Researcher: The target is an HPt domain-containing protein from an unclassified Picosynechococcus, possibly just one domain of it. Where does the nanobody sit?

Modeller: It lies across a mostly helical surface formed by an early stretch of the target chain and its C-terminal end. A computational model predicts the structures and judges each change in binding, so neither is measured.

Researcher: Both chains are numbered sequentially, with no antibody numbering scheme.

The target is: MAPSSAADEVNLENLARMVSYDFVILQDLVETFLGNTPLLITAMQTGYEQHNQAELVRNAHTLKSTSRLFQMEQFAHQCQALEEAAHAQDWALVATLLQQLEQDYQAIAAALALKLAQLMT

The starting nanobody, our first incumbent, is: QWQLVESGGGLVQAGGSLRLSCTASGFTLRGLLVGWYRQTAGNEREWVAFIFMRGVAVYADSVKGRFTISRDNAKNTVYLQMNSLKPEDTAVYYCAAIDFIAKWTSWGQGTPVTVSS

Folding the sequences together gives this model.
Amino acid sequence: MAPSSAADEVNLENLARMVSYDFVILQDLVETFLGNTPLLITAMQTGYEQHNQAELVRNAHTLKSTSRLFQMEQFAHQCQALEEAAHAQDWALVATLLQQLEQDYQAIAAALALKLAQLMT
Amino acid sequence: QWQLVESGGGLVQAGGSLRLSCTASGFTLRGLLVGWYRQTAGNEREWVAFIFMRGVAVYADSVKGRFTISRDNAKNTVYLQMNSLKPEDTAVYYCAAIDFIAKWTSWGQGTPVTVSS
Repeated sequence: MAPSSAADEVNLENLARMVSYDFVILQDLVETFLGNTPLLITAMQTGYEQHNQAELVRNAHTLKSTSRLFQMEQFAHQCQALEEAAHAQDWALVATLLQQLEQDYQAIAAALALKLAQLMT
Repeated sequence: QWQLVESGGGLVQAGGSLRLSCTASGFTLRGLLVGWYRQTAGNEREWVAFIFMRGVAVYADSVKGRFTISRDNAKNTVYLQMNSLKPEDTAVYYCAAIDFIAKWTSWGQGTPVTVSS
């Protein structure tokens, strides 16, 4: 079955392998993502409210890059679409994409935390 | 000797609040991922919240906005503040501490919470 939610692409195995199964490093990367991403989303919301294209693009670009570290390509694609909508000044589309991004982030955050904990069972 | 002890459960009316505590003895919670789970009769344990080493918290959708997890490393304790309680929150609540270096999970014995309508 194809993934039908943002949480379905969360898979920590490749990142764990990249850090040679150093779980202290792995949990630190996960906690850093979970701490920073809400700040990036808030900054994008502020950019949307102020029609500040540069602020919106900068923060979407940052989140796209960090999402690819976790190999969450669908979430990164949502960030790319947001950058493109901001460049086009399509503020109605920006609002729609931000709402979806926020919902998908909540699912991703829960999945990251749960899958990290599962590595200890 | 090594144990997690939950406390603060009890009977409360819907809309009310409770604060659960999870205190470790014999080991430190500093540096550990600590979580709350809950279980109703006949069902598997359900995740509620985690708090990470630097204080980042993550919540299940069913409790987001109503529950807050926090840690006080000086008291070797993690808290779950539960507001706007619903009958569906009725469960035995368990604390778990996960040590990624030593690769183990420690569980408490649970504290029952009953939310009446």

The first candidate is V56Y in CDR2. Val56 rests against target Glu31, Leu34 and Gly35, and its backbone hydrogen-bonds to Glu31. What does tyrosine do?

Modeller: It scores far below the incumbent and is dropped. No reliable pose emerges, so its contacts are unknown. Valine fits close to the helix where target Gly35 leaves room, and an aromatic ring may be too large there.

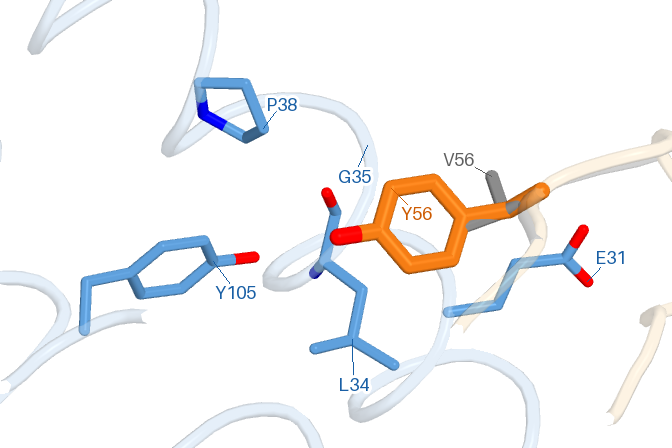
V56Y overlaid on the incumbent's pose, with the old side chain gray, the new one orange and target residues, including Glu31, Leu34 and Gly35, blue. Throughout, dashed lines are the polar contacts of just the one model drawn; the text counts only contacts that most of the models share.

Researcher: What about V56E, at the same spot beside target Glu31 and Leu34?

Modeller: That ranks far worse too, with no dependable placement. Glutamate would bring a negative charge next to the target's Glu31 and replace a nonpolar contact, both plausible costs. Val56 stays.

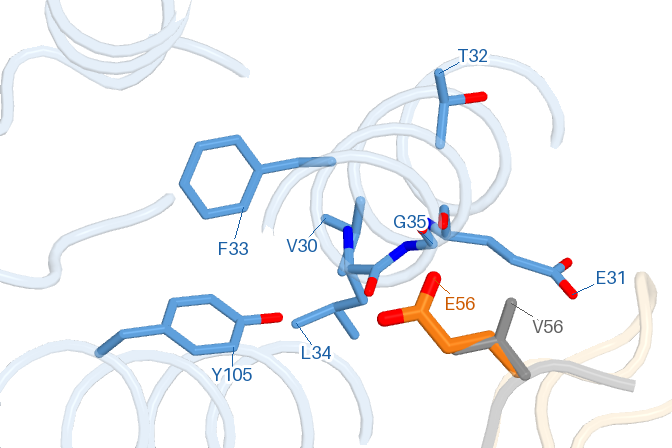
V56E overlaid on the incumbent's pose near target Glu31, Leu34 and Gly35.

Researcher: In CDR3, Lys103 lies against target Phe23 and Met120. How does K103I fare?

Modeller: It is a much poorer predicted binder, and its pose is uncertain. Nonpolar neighbours might seem to invite isoleucine, but lysine's long, flexible hydrocarbon stem may reach them where a short, branched side chain cannot.

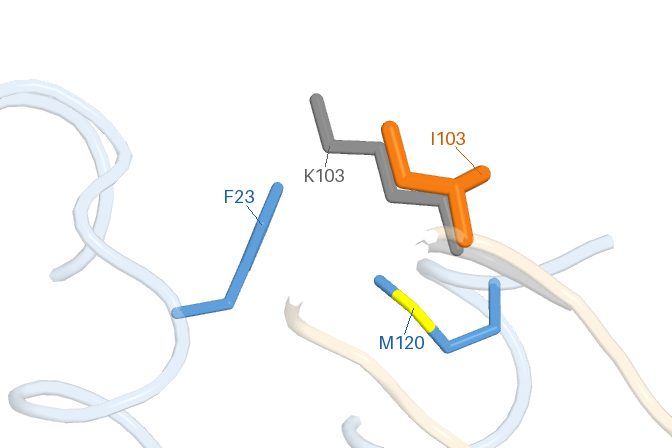
K103I superimposed on the incumbent's pose beside target Phe23 and Met120.

Researcher: Phe52 in CDR2 touches target Val30, Glu31, Leu34, Ala113 and Leu116. What happens with F52N?

Modeller: The modelled interaction gets far weaker, leaving no trustworthy arrangement to inspect. The phenylalanine ring spans both helical stretches of the site, and a small polar amide probably cannot cover that largely hydrophobic surface.

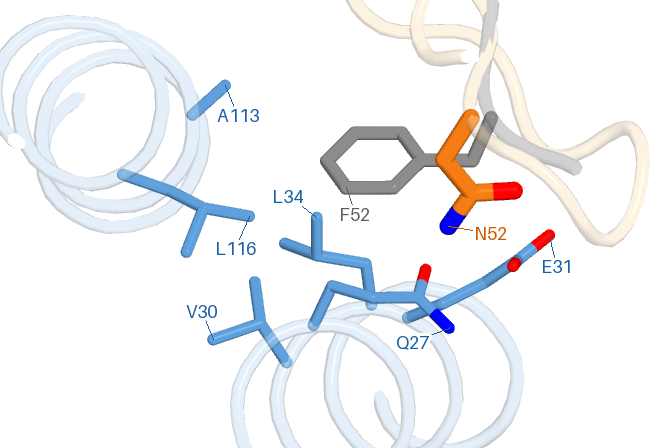
F52N laid onto the incumbent's pose among target Val30, Leu34, Ala113 and Leu116.

Researcher: The binder's Arg54 forms salt bridges with target Asp28 and Glu31, and hydrogen-bonds to Thr32 and the Asp28 backbone. And R54D?

Modeller: It ranks far worse and cannot be placed with confidence. Charge reversal is the likely cause, since aspartate would face an acidic patch and its side chain cannot donate arginine's hydrogen bonds.

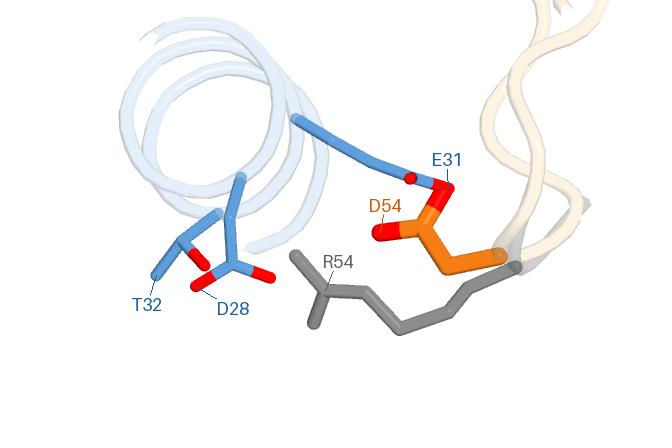
R54D overlaid on the incumbent's pose with target Asp28, Glu31 and Thr32.

Researcher: Asp99 in CDR3 only grazes target Met120. What comes of D99F?

Modeller: The candidate scores far below the incumbent. Phenylalanine finds no lasting target contact, binder Arg54 loses its hydrogen bond to the target's Asp28 backbone, and binder Ile101 leaves target Val24. Asp99 may help shape its loop, which would let it matter while hardly touching the target.

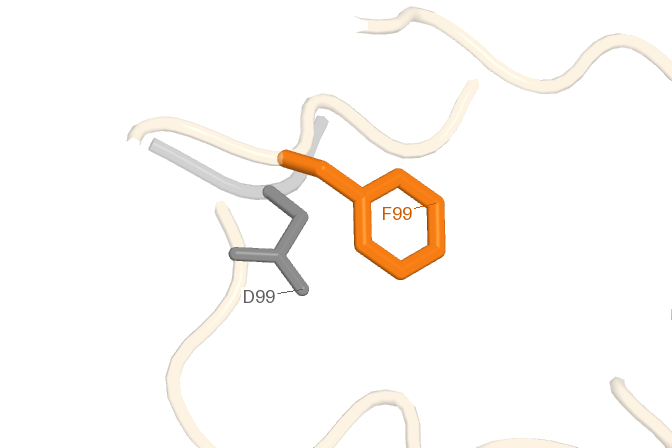
D99F in close-up, with no target residue near enough to be drawn.

Researcher: Phe50 in CDR2 covers target Ala113, Leu114 and Ala117. How does F50V compare?

Modeller: It is a far poorer predicted binder, without a reliable pose. Valine is still hydrophobic, but the target's alanines project very little, so the binder probably has to supply more reach than valine offers.

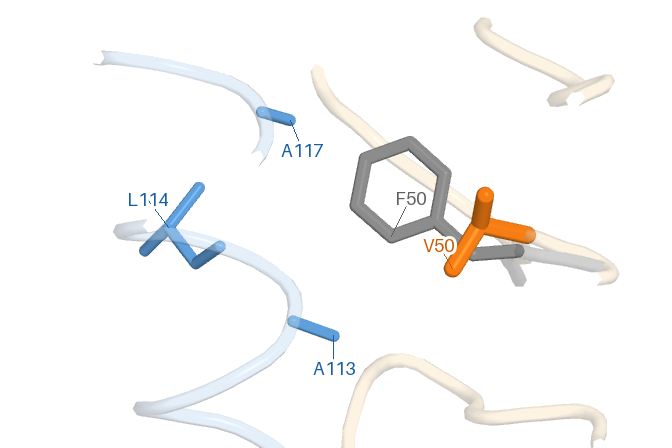
F50V beside target Ala113, Leu114 and Ala117.

Researcher: V56S changes the valine that meets target Glu31, Leu34 and Gly35. Where does serine rank?

Modeller: Far worse, again with no convincing pose, so the start remains the incumbent. Serine could in principle keep the backbone hydrogen bond but offers little nonpolar surface. Together with tyrosine and glutamate, it suggests this position needs to be both compact and hydrophobic.

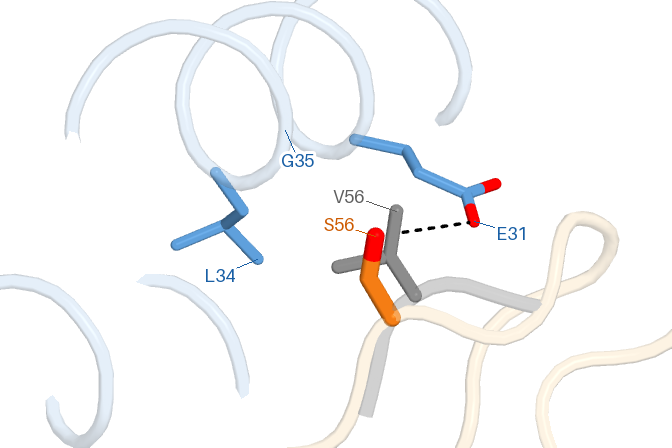
V56S next to target Glu31, Leu34 and Gly35.

Researcher: Met53 in CDR2 hydrogen-bonds through its backbone to target Glu31. What does M53R give?

Modeller: It scores above the incumbent and takes its place. Arg53 forms a salt bridge with target Asp28 in place of the old contact, while binder Arg54 loses its own bridge to Asp28. Extra positive charge may suit this acidic patch, but the bridge has merely changed hands, so replacing methionine could matter as much.

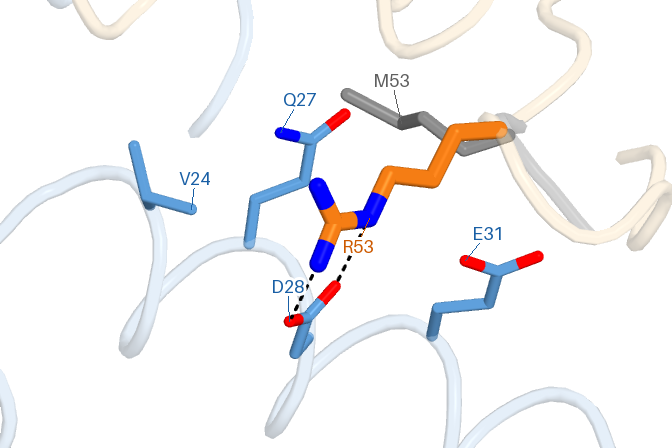
M53R with target Val24, Gln27, Asp28 and Glu31.

Researcher: With Arg53 carried forward, binder Phe52 touches target Gln27 as well as its earlier partners. What about F52T?

Modeller: The modelled interaction becomes much weaker, and the placement is unreliable. Like asparagine, threonine is probably too small and polar to fill the space between the helices.

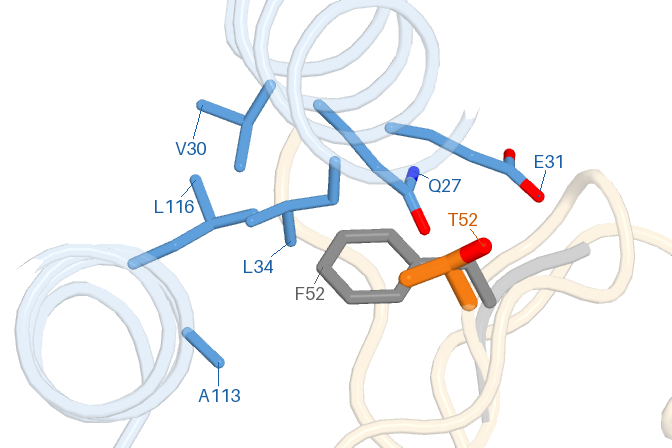
F52T superimposed on the incumbent's pose near target Gln27, Val30, Leu34 and Leu116.

Researcher: Phe100 in CDR3 nestles among target Phe23, Val24, Gln27, Leu116 and Met120. How does F100W do?

Modeller: It ranks worse and is set aside. Tryptophan keeps those contacts except Val24, and binder Lys103 comes away from target Met120. The larger ring seems to fit only by disturbing the packing around it.

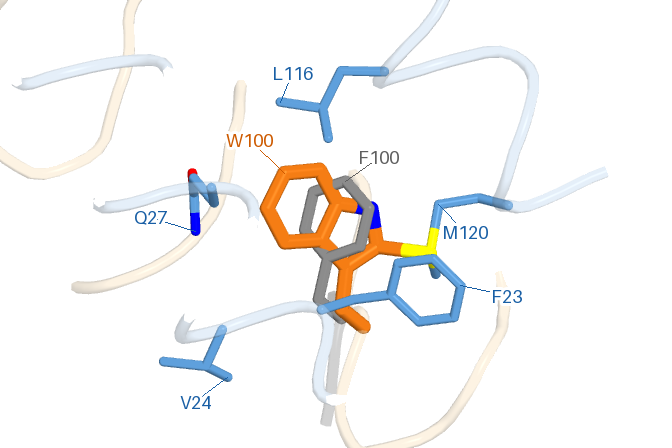
F100W among target Phe23, Val24, Gln27, Leu116 and Met120.

Researcher: F50L replaces the binder ring lying over target Ala113, Leu114 and Ala117. What is the result?

Modeller: It scores about level with the incumbent, which keeps Phe50. Leucine touches both alanines but not Leu114, and binder Arg54 regains its salt bridge with target Asp28. Set beside valine, this suggests that hydrophobic reach matters more than aromaticity, though the regained bridge could be offsetting a loss.

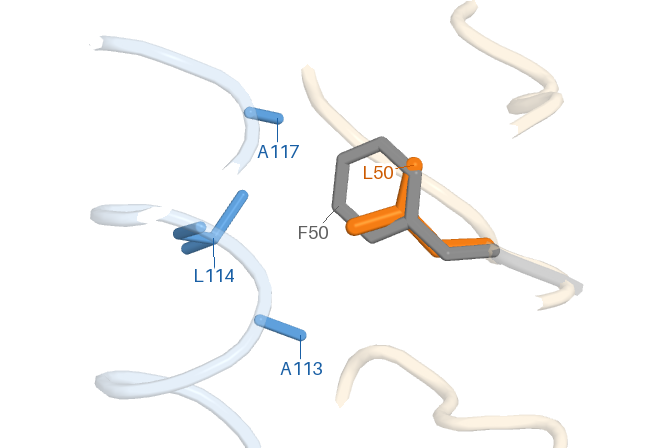
F50L against target Ala113, Leu114 and Ala117.

Researcher: And F52N on the Arg53 incumbent, where the ring stretches from target Gln27 and Leu34 across to Ala113 and Leu116?

Modeller: It scores far below, as it does on the starting design, and again yields no dependable pose. The neighbouring arginine apparently cannot make up for the missing ring.

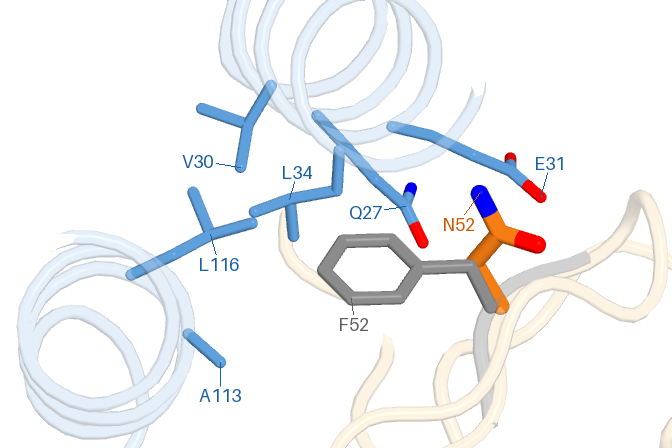
F52N laid onto the incumbent's pose with target Gln27, Leu34, Ala113 and Leu116.

Researcher: Ile101 in CDR3 leans on target Val24. What follows from I101R?

Modeller: This is a better predicted binder and becomes the incumbent. Arg101 still touches Val24, and binder Ile98 now reaches target Thr121. No new salt bridge appears, so charge is not an evident cause. A longer, more flexible side chain may let the loop settle differently.

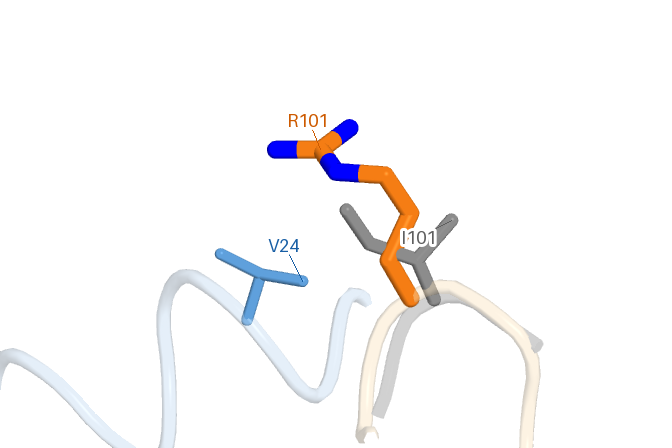
I101R beside target Val24.

Researcher: The backbone of Gly55 in CDR2 hydrogen-bonds to target Glu31. How does G55T turn out?

Modeller: The modelled interaction gets weaker, so glycine stays. Threonine loses that bond and makes no consistent target contact. Glycine can adopt backbone angles that are difficult for threonine, and this turn may depend on them.

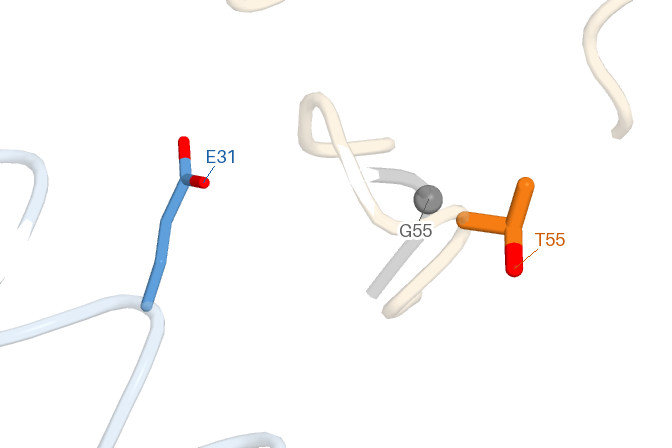
G55T near target Glu31.

Researcher: The binder's Arg53 has its salt bridge with target Asp28. What does R53P do?

Modeller: It ranks better and is carried forward alongside Arg101. Pro53 gives up the bridge and rests against target Gln27. Proline restricts the backbone, which may hold CDR2 in a suitable shape. The position evidently does not need a positive charge in these predictions.

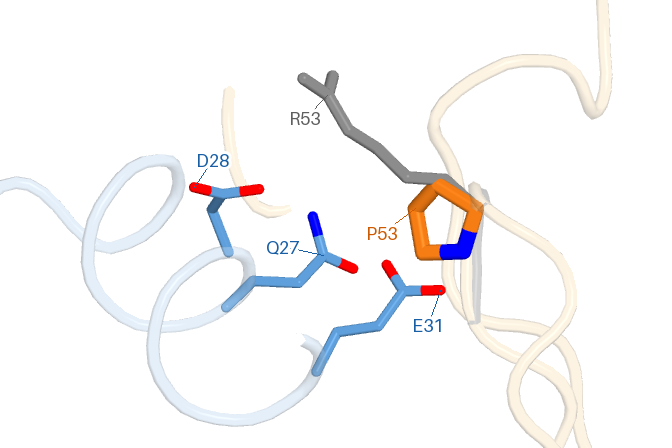
R53P with target Gln27, Asp28 and Glu31.

Researcher: Binder Arg101 is in contact with target Val24. How does R101M score?

Modeller: About the same, so the incumbent keeps arginine. Methionine also touches Val24. An uncharged residue doing as well supports the idea that a long, flexible side chain is what this position favors.

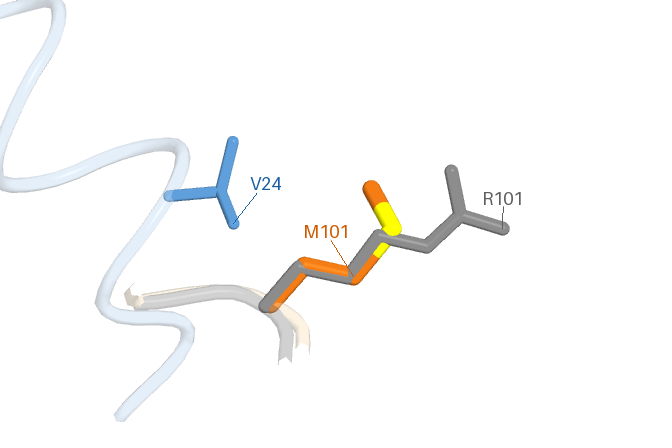
R101M next to target Val24.

Researcher: Ile98 in CDR3 meets target Ala117, Met120 and Thr121. What about I98L?

Modeller: The ranking is essentially unchanged, and Ile98 stays. Leucine keeps Ala117 and Met120 but misses Thr121. Binder Leu33 also leaves target Ala117, while binder Lys103 and Thr105 lose, respectively, their packing and hydrogen bond with target Met120. The contacts do not explain why these losses cost so little.

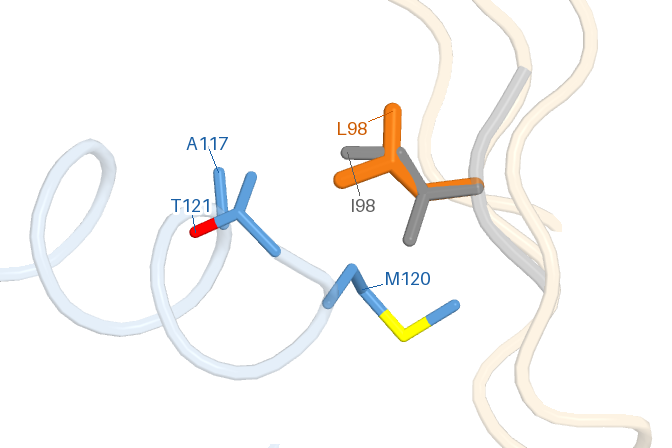
I98L with target Ala117, Met120 and Thr121.

Researcher: Which design ranks best overall?

Modeller: The one carrying M53P and I101R relative to the start. It ranks far better than the starting nanobody, and its interface is predicted with confidence.

Its sequence is: QWQLVESGGGLVQAGGSLRLSCTASGFTLRGLLVGWYRQTAGNEREWVAFIFPRGVAVYADSVKGRFTISRDNAKNTVYLQMNSLKPEDTAVYYCAAIDFRAKWTSWGQGTPVTVSS

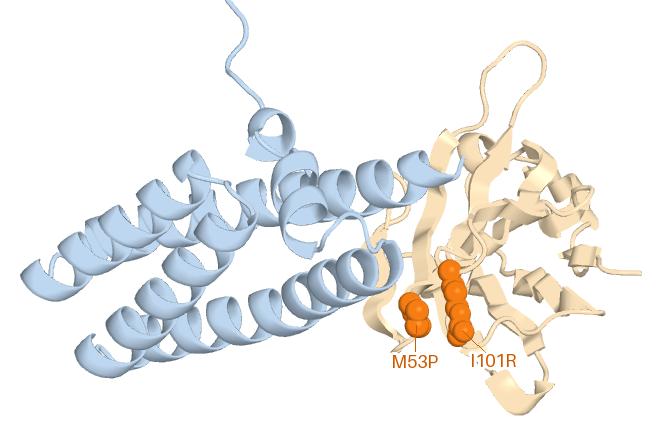
The whole final complex, with the target pale blue, the binder pale orange and the side chains from M53P and I101R as orange spheres.

Researcher: What does this target want from a binder?

Modeller: The predictions favor a hydrophobic centre with a polar grip beside it. Binder Phe52 spans the helices, Phe100 fills the patch around target Phe23 and Met120, and compact Val56 fits against target Leu34 and Gly35. Binder position 50 needs enough nonpolar reach to cover target Ala113 and Ala117, from phenylalanine or leucine. The grip comes from binder Arg54 facing target Asp28 and Glu31, with the backbone of binder residues 54 to 56 also holding Glu31.

Around that core, the predictions favor a binder with proline at 53, glycine at 55 and a long, flexible residue at 101, while 98 accepts isoleucine or leucine. Its Asp99 and Lys103 are best kept, though each is judged on a single substitution. The changes to avoid are small polar residues at 52, an acid at 54, valine at 50, tryptophan at 100, and bulky, acidic or small polar side chains at 56.